Scientist: The site has a distinctive phenylalanine on a strand, with a histidine and an isoleucine nearby. The target is a DUF2442 domain-containing protein from Chitinophagaceae, and the binder is a 71-residue helical miniprotein.

Target: MNSVKEIKNKNQAINWVKDLSFNQLPKIENVAFIKDEIAFILNDGRVIYIPISWSKKLLKATISQRQNFKNNGIHVFWDDIDEIIGVKNILFGKELFL

Starting binder: MVERLKRYTERIRNSVRDEEAIEFLDRMHDAVEDEDLEALEEIKEEIEKAKKMKDHEQLMAFVEYLIDELN

Folding the sequences together gives this model.
Amino acid sequence: MNSVKEIKNKNQAINWVKDLSFNQLPKIENVAFIKDEIAFILNDGRVIYIPISWSKKLLKATISQRQNFKNNGIHVFWDDIDEIIGVKNILFGKELFL
Amino acid sequence: MVERLKRYTERIRNSVRDEEAIEFLDRMHDAVEDEDLEALEEIKEEIEKAKKMKDHEQLMAFVEYLIDELN
């Protein structure tokens, strides 16, 4: 269990992320699955890898289900498995995978 | 499909703090529940006019996704 100070700082950081304007953030250009990670290619030139295990739904999904997504630049939607991952989730870490 | 769209709307709602954005998302949630495409189109037009709203880009992209899914 996190200390009270760590919990307070985490809530402040979550609120700061929620308050960020999307025009300050890159857009998602593409998604690829590489070994046990998800690679998110961003339009600012970065590639951010997150473990597939951060999403139970993607972890359990077939290869076909993982590759069947829609991307609107701000969110990636995996409709077959009822999963959605936003650019803020990608940039600011596991605690924002809601 | 409707249940999925409602769950997506709820997840996005939990990711924002702006009361104007929350009100739009609550209206989107109701419209999705009713499969009311006309209501979603009206919401989209209002979001288009709310260019100063902090979550404008996110809500525009999402309402367009909802319209495409219900169309």
């Amino acid at each position: 269990m996190n200390s009270v100070k760590e919990i307070k700082n985490k809530n402040q950081a979550i609120n700061w992320v929620k308050d960020l304007s999307f025009n300050q953030l890159p857009k998602i250009e593409n998604v690829a699955f590489i070994k046990d990670e998800i690679a998110f290619i961003l339009n600012d030139g970065r590639v951010i890898y997150i473990p597939i295990s951060w999403s139970k739904k993607l972890l359990k999904a077939t290869i076909s289900q993982r590759q069947n997504f829609k991307n609107n630049g701000i969110h990636v939607f995996w409709d077959d498995i009822d999963e959605i991952i936003g650019v803020k989730n990608i940039l600011f870490g596991k605690e924002l995978f809601l | 499909m409707v249940e999925r769209l409602k769950r997506y709307t709820e997840r996005i709602r939990n990711s924002v703090r702006d009361e104007e954005a929350i009100e739009f998302l609550d209206r989107m949630h109701d419209a999705v529940e009713d499969e009311d495409l006309e209501a979603l189109e009206e919401i989209k037009e209002e979001i288009e006019k709310a260019k100063k709203m902090k979550d404008h880009e996110q809500l525009m992209a999402f309402v367009e996704y909802l319209i495409d899914e219900l169309n």

Colleague: That is the target's Phe77. Every structure and binding effect we discuss is a computed prediction, not a measurement.

Scientist: The first trial is Y8R+S15E, in the binder's first helix. Tyr8 lies against target Phe77, Asp82 and Ile84 and hydrogen-bonds to Asp79, while Ser15 grazes Lys18. Does this tend to improve or spoil binding?

Colleague: It tends to spoil predicted binding. Arg8 forms salt bridges with target Asp79 and Asp82 but leaves Ile84, and Glu15 hydrogen-bonds to His75. Binder Arg11 loses its bridge to target Glu83. New charge pairs may not repay lost aromatic packing, though either mutation could be responsible.

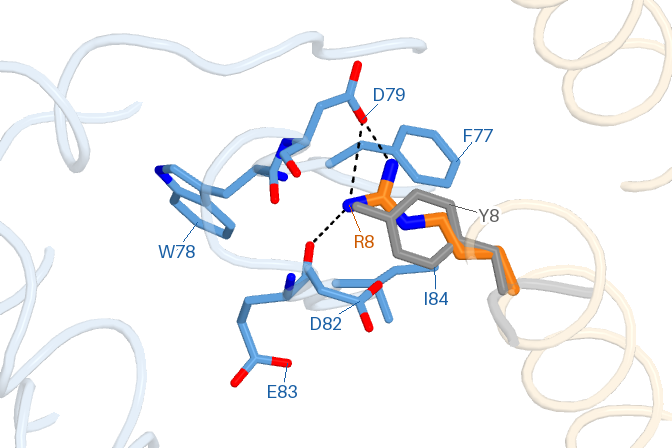
Y8R, with the old side chain gray, the new one orange, and target residues including Phe77, Asp79 and Ile84 blue. Throughout, dashed lines are the polar contacts of just the one model drawn; the discussion ignores those that don't recur across predictions.

Scientist: Binder Ser15 and loop residue Asp55 both skim target Lys18, and Asp55 also skims Phe22. Does S15G+D55H improve affinity?

Colleague: No, predicted affinity is about steady, so the starting design remains the incumbent. Gly15 stays marginal. His55 meets target Asp19, but binder Arg17 stops resting against that residue, perhaps an even exchange.

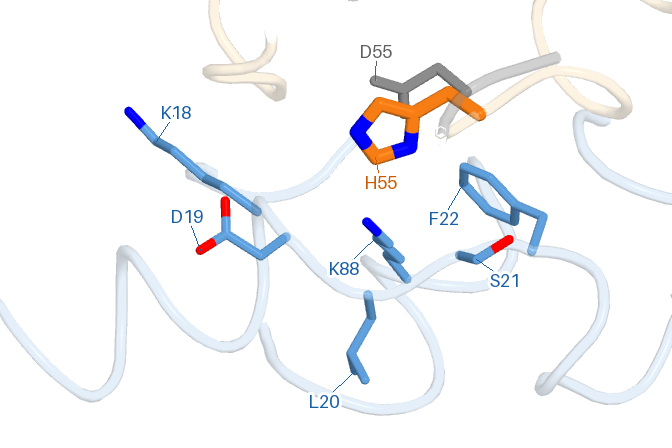
D55H near target Lys18, Asp19 and Phe22.

Scientist: In the binder's fourth helix, Ala61 touches target Asn72 and Phe62 touches Phe77. Is the binder improved by A61E+F62P?

Colleague: It appears not; predicted binding worsens greatly. No reliable bound arrangement emerges, so the new contacts are unknown. Proline probably disrupts the helix while removing an aromatic contact, and glutamate may also fit poorly.

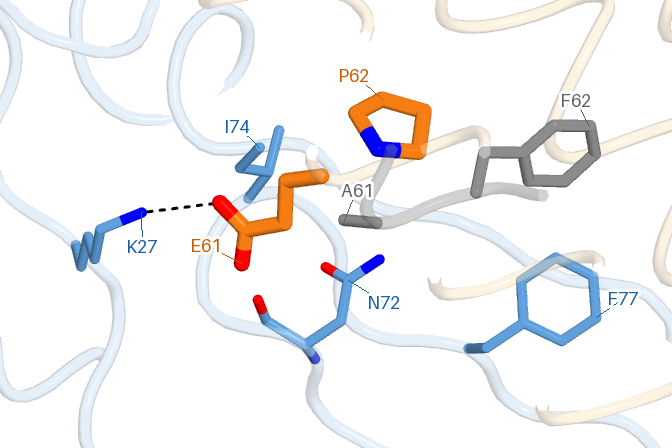
A61E+F62P with target Asn72, Ile74 and Phe77.

Scientist: D55T+F62L replaces the binder's lightly engaged Asp55 and the ring beside target Phe77. Does it damage the interface?

Colleague: Yes, binding is predicted to suffer. Neither new residue keeps a consistent target contact, and binder Ile12 loses target Ile84. Leucine may lack the reach of the ring, although its effect is not isolated.

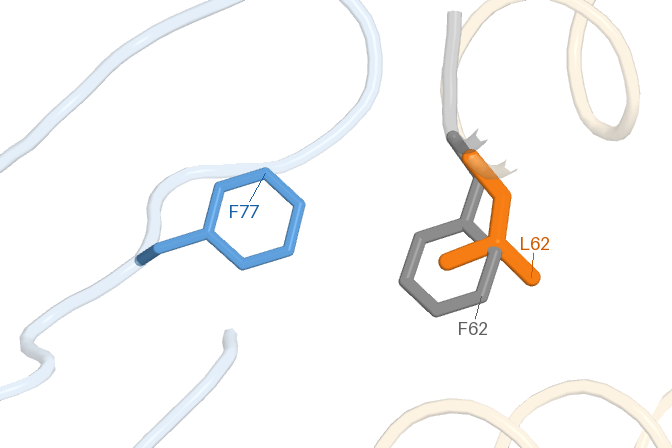
F62L beside target Phe77.

Scientist: Binder Ala61 meets target Asn72, while Tyr65 lies against Phe77 and hydrogen-bonds to Asp79. Does A61N+Y65F make the binder less effective?

Colleague: Yes, much less effective in the predictions. Phe65 keeps target Phe77 but has no hydroxyl for Asp79, and Asn61 only brushes Asn72 and Ile74. The missing hydrogen bond, the larger residue at 61, or both could explain it.

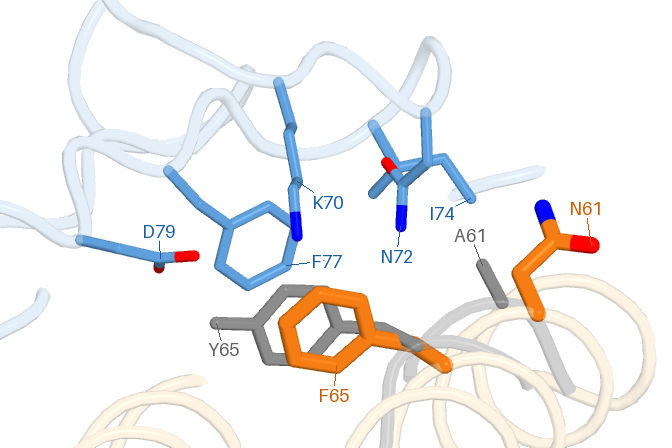
A61N+Y65F with target Asn72, Phe77 and Asp79.

Scientist: Next is D55H+Q58M. Binder Asp55 makes only glancing contacts, while Gln58 sits against target Phe22, Ile74 and His75, hydrogen-bonding to the histidine. Does binding tend to improve or worsen?

Colleague: It is predicted to improve greatly, and this becomes the incumbent. Met58 keeps those neighbors without the hydrogen bond, His55 settles against target Ser21 and Phe22, and binder Glu57 gains a backbone hydrogen bond with target Asn23. Flexible, nonpolar methionine plausibly suits this largely greasy patch better than an amide does. D55H brought no gain alongside S15G, which points toward Met58, though the two may cooperate.

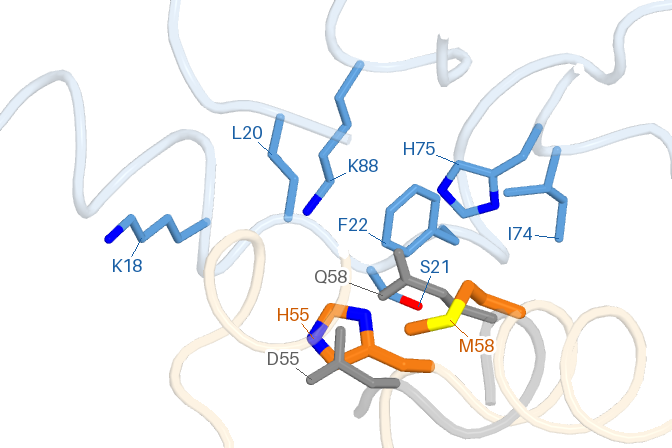
D55H+Q58M with target Ser21, Phe22, Ile74 and His75.

Scientist: Binder Ile12 contacts target His75 and Ile84, and Tyr65 still engages Phe77 and Asp79. Does I12L+Y65I improve affinity?

Colleague: No, predicted affinity drops sharply. Leu12 keeps target His75 but loses Ile84. Ile65 touches Asn72 and Phe77 but cannot hydrogen-bond to Asp79. Both pairs that remove this hydroxyl fare badly, suggesting that it matters, though each includes another mutation.

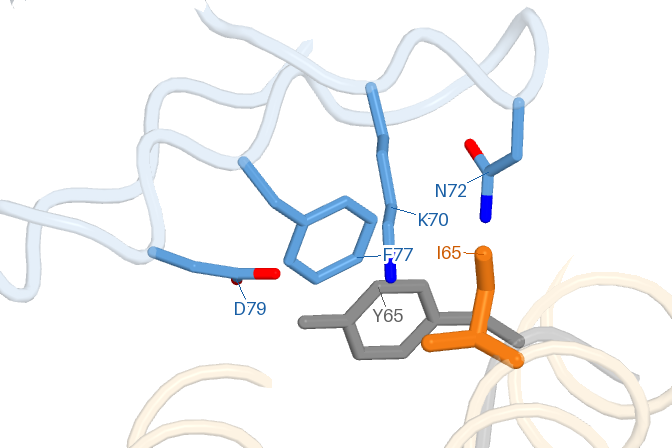
Y65I with target Asn72, Phe77 and Asp79.

Scientist: Binder Met58 covers target Phe22, Ile74 and His75. Glu69 forms a salt bridge with Lys70 but sits near the like-charged Asp79. Is the incumbent improved by M58L+E69Q?

Colleague: It appears not; the prediction hardly changes. Leu58 retains target Phe22 and Ile74, and Gln69 trades the bridge for a hydrogen bond to Asp79. Losing an attraction and a repulsion together may roughly cancel.

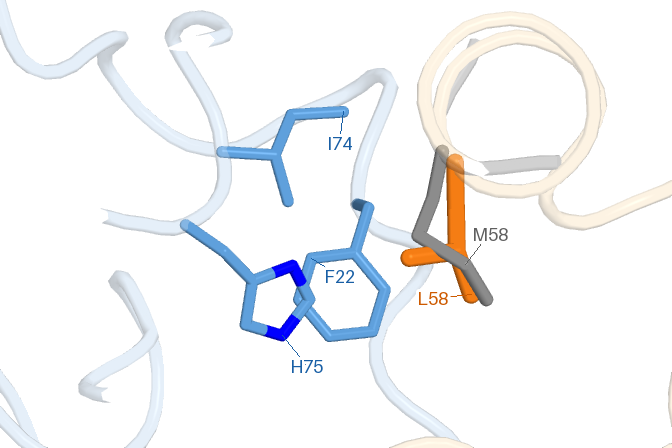
M58L with target Phe22, Ile74 and His75.

Scientist: Does M58A+E69T, shortening those same binder residues at the Phe22 patch and Lys70, damage the interface?

Colleague: No, binding is expected to hold, and the incumbent stays. Ala58 still meets target Phe22 and Ile74, while Thr69 just reaches Lys70. Nonpolar character may matter more at 58 than length does.

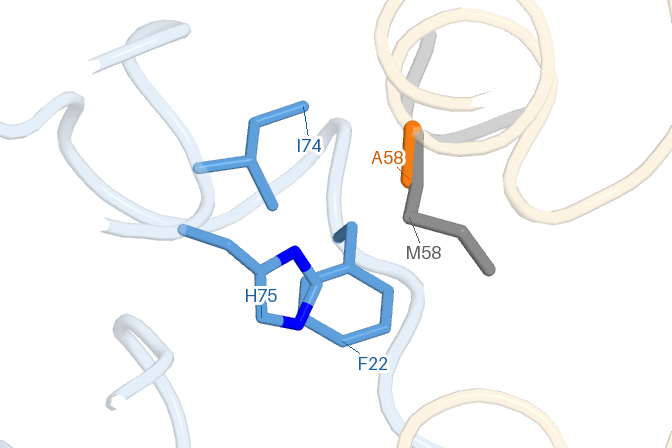
M58A with target Phe22, Ile74 and His75.

Scientist: In the incumbent, Ser15 rests against target Phe97 and Leu98, and His56, in the fourth helix, grazes Asn23. Does S15G+H56S make it less effective?

Colleague: No, it is predicted to be more effective and becomes the incumbent. Ser56 hydrogen-bonds to target Asn23 through both backbone and side chain. Gly15 makes only faint contacts, while binder Ile12 gains target Leu98 and His55 gains a backbone hydrogen bond with Ser21. A small polar residue probably fits well beside Asn23, but the credit cannot be divided.

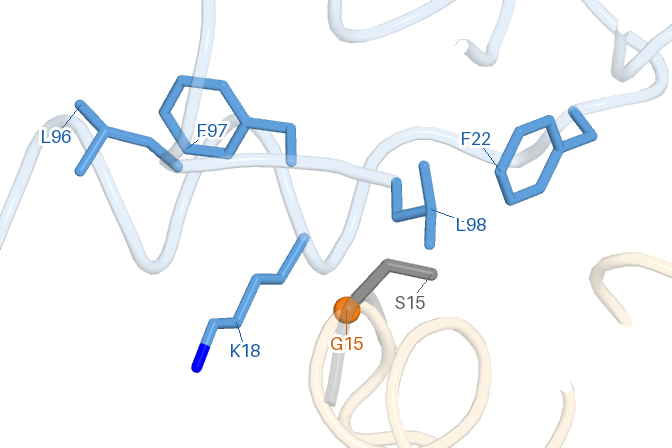
S15G near target Lys18, Phe97 and Leu98.

Scientist: Binder Tyr8 contacts target Phe77, Ile84 and Asp79, while His55 lies along Ser21 and Phe22, with hydrogen bonds involving the backbone. Does Y8W+H55D tend to improve or spoil binding?

Colleague: It seems to do neither in the predictions, so neither mutation is kept. Trp8 retains target Phe77 and Ile84 and hydrogen-bonds to Asp82 instead of Asp79. Asp55 loses Ser21 but still bonds to the Phe22 backbone. Another aromatic residue can apparently do the job at 8.

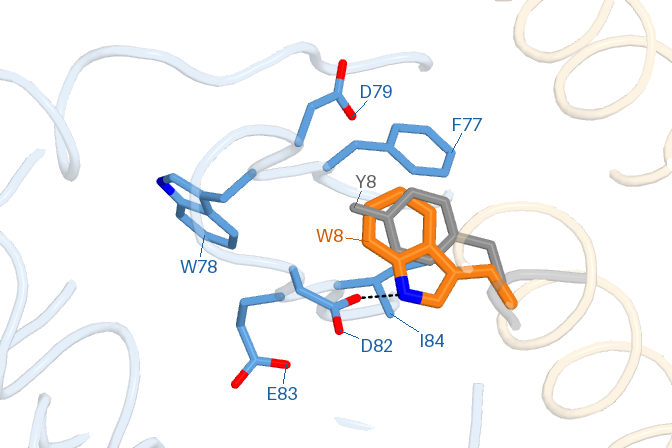
Y8W with target Phe77, Asp79, Asp82 and Ile84.

Scientist: Binder Glu57 contacts target Asn23 and forms a salt bridge with Lys27, next to Met58 on the Phe22 patch. Does E57I+M58F improve affinity?

Colleague: No, computed affinity falls steeply. Ile57 keeps target Asn23 but loses Lys27, and binder His55 loses its bond with target Ser21. Phe58 has the same neighbors as methionine, so its contacts explain little. The rigid ring may be too bulky, or branched, nonpolar isoleucine may suit this helix position poorly.

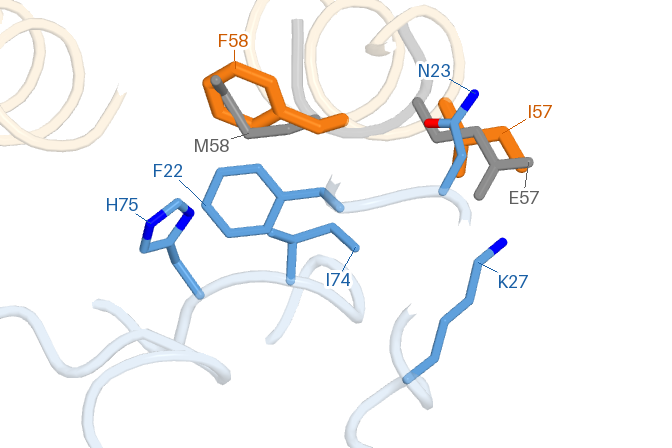
E57I+M58F with target Phe22, Asn23, Lys27 and His75.

Scientist: Binder Arg7, in the first helix, forms a salt bridge with target Asp82, as Glu57 does with Lys27. Is the binder improved by R7K+E57Q?

Colleague: It appears not; predicted binding stays level. Lys7 has no lasting target contact, while Gln57 keeps Asn23 and hydrogen-bonds to Lys27. Neither bridge seems essential, and a neutral polar partner may satisfy the target's lysine.

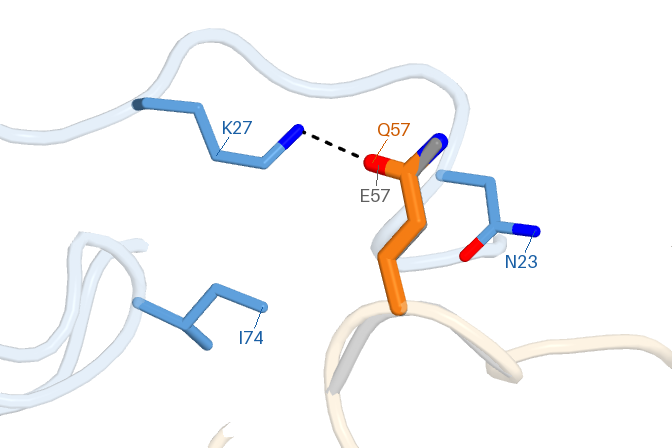
E57Q with target Asn23 and Lys27.

Scientist: Binder Ser56 hydrogen-bonds to target Asn23, and Met58 lies against Phe22, Ile74 and His75. Does S56H+M58E damage the interface?

Colleague: Yes, modelled binding suffers badly. His56 has no consistent contact, Glu58 loses target Phe22, and binder Lys54 and His55 loosen their hold on target Ser21. A charge on this greasy patch is probably costly, compounding the loss of the bonds to Asn23.

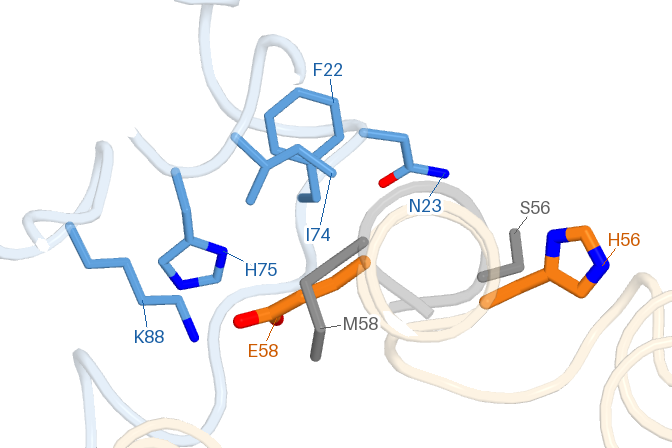
S56H+M58E with target Phe22, Asn23, Ile74 and His75.

Scientist: Binder Arg11 forms a salt bridge with target Glu83 and leans on Ile84 and Leu98, while Glu69 pairs with Lys70. Does R11I+E69Q make the binder less effective?

Colleague: No, it is predicted to be about equally effective, and the incumbent stands. Ile11 keeps target Ile84 and Leu98, and Gln69 only skims Lys70 and Asp79. Arginine's hydrocarbon stem may contribute more here than its charge.

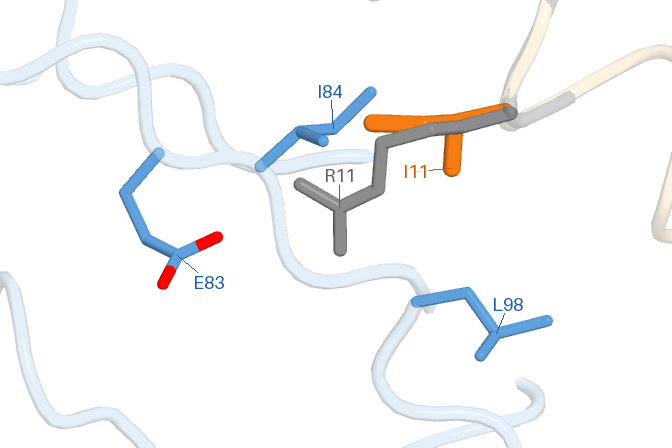
R11I with target Glu83, Ile84 and Leu98.

Scientist: E57D+E69D shortens the binder's acidic partners for target Lys27 and Lys70. Does that tend to improve or spoil binding?

Colleague: The predictions suggest neither. Both salt bridges survive, and binder Asp69 remains close to target Asp79. The flexible lysines can presumably accommodate shorter partners.

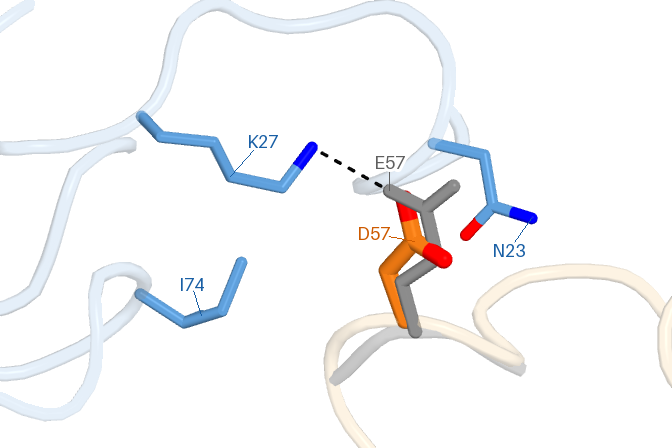
E57D with target Asn23 and Lys27.

Scientist: Which design is best overall?

Colleague: The incumbent carrying S15G+D55H+H56S+Q58M. Its predicted binding is far better than the starting design's, with a confidently modelled interface.

Final binder: MVERLKRYTERIRNGVRDEEAIEFLDRMHDAVEDEDLEALEEIKEEIEKAKKMKHSEMLMAFVEYLIDELN

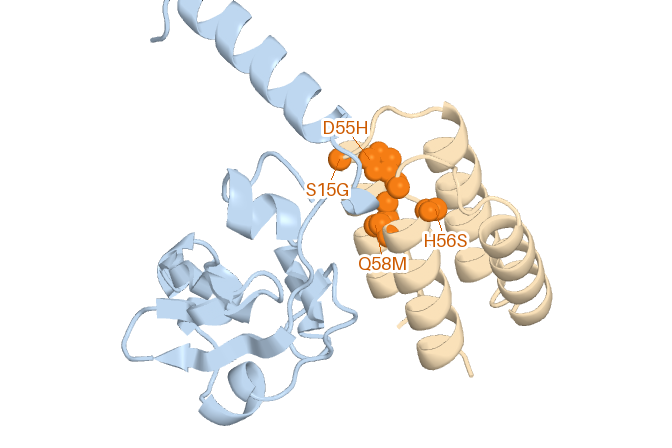
The final complex, with the target pale blue, the binder pale orange and the side chains that differ from the start as orange spheres.

Scientist: What does this target want from a binder?

Colleague: Mutations came in pairs, so individual preferences are inferences. The predictions favor aromatic residues around target Phe77: tyrosine or tryptophan at binder position 8, phenylalanine at 62, and tyrosine at 65, whose hydroxyl reaches target Asp79. They favor keeping binder Ile12 and a side chain with nonpolar bulk at 11, facing target Ile84 and Leu98.

Against target Phe22 and Ile74, they favor methionine, leucine or alanine at binder position 58. Beside it, they favor a small hydrogen-bonding residue at 56 for target Asn23 and an acidic or neutral polar one at 57 for Lys27. The best design also has Gly15, His55 and Ala61. The salt bridges from binder positions 7, 11 and 69 look dispensable.

The predictions argue against a negative charge or bulky ring at 58, proline in the fourth helix, larger polar residues at 61, and giving up the aromatic packing or the hydroxyl of binder Tyr65.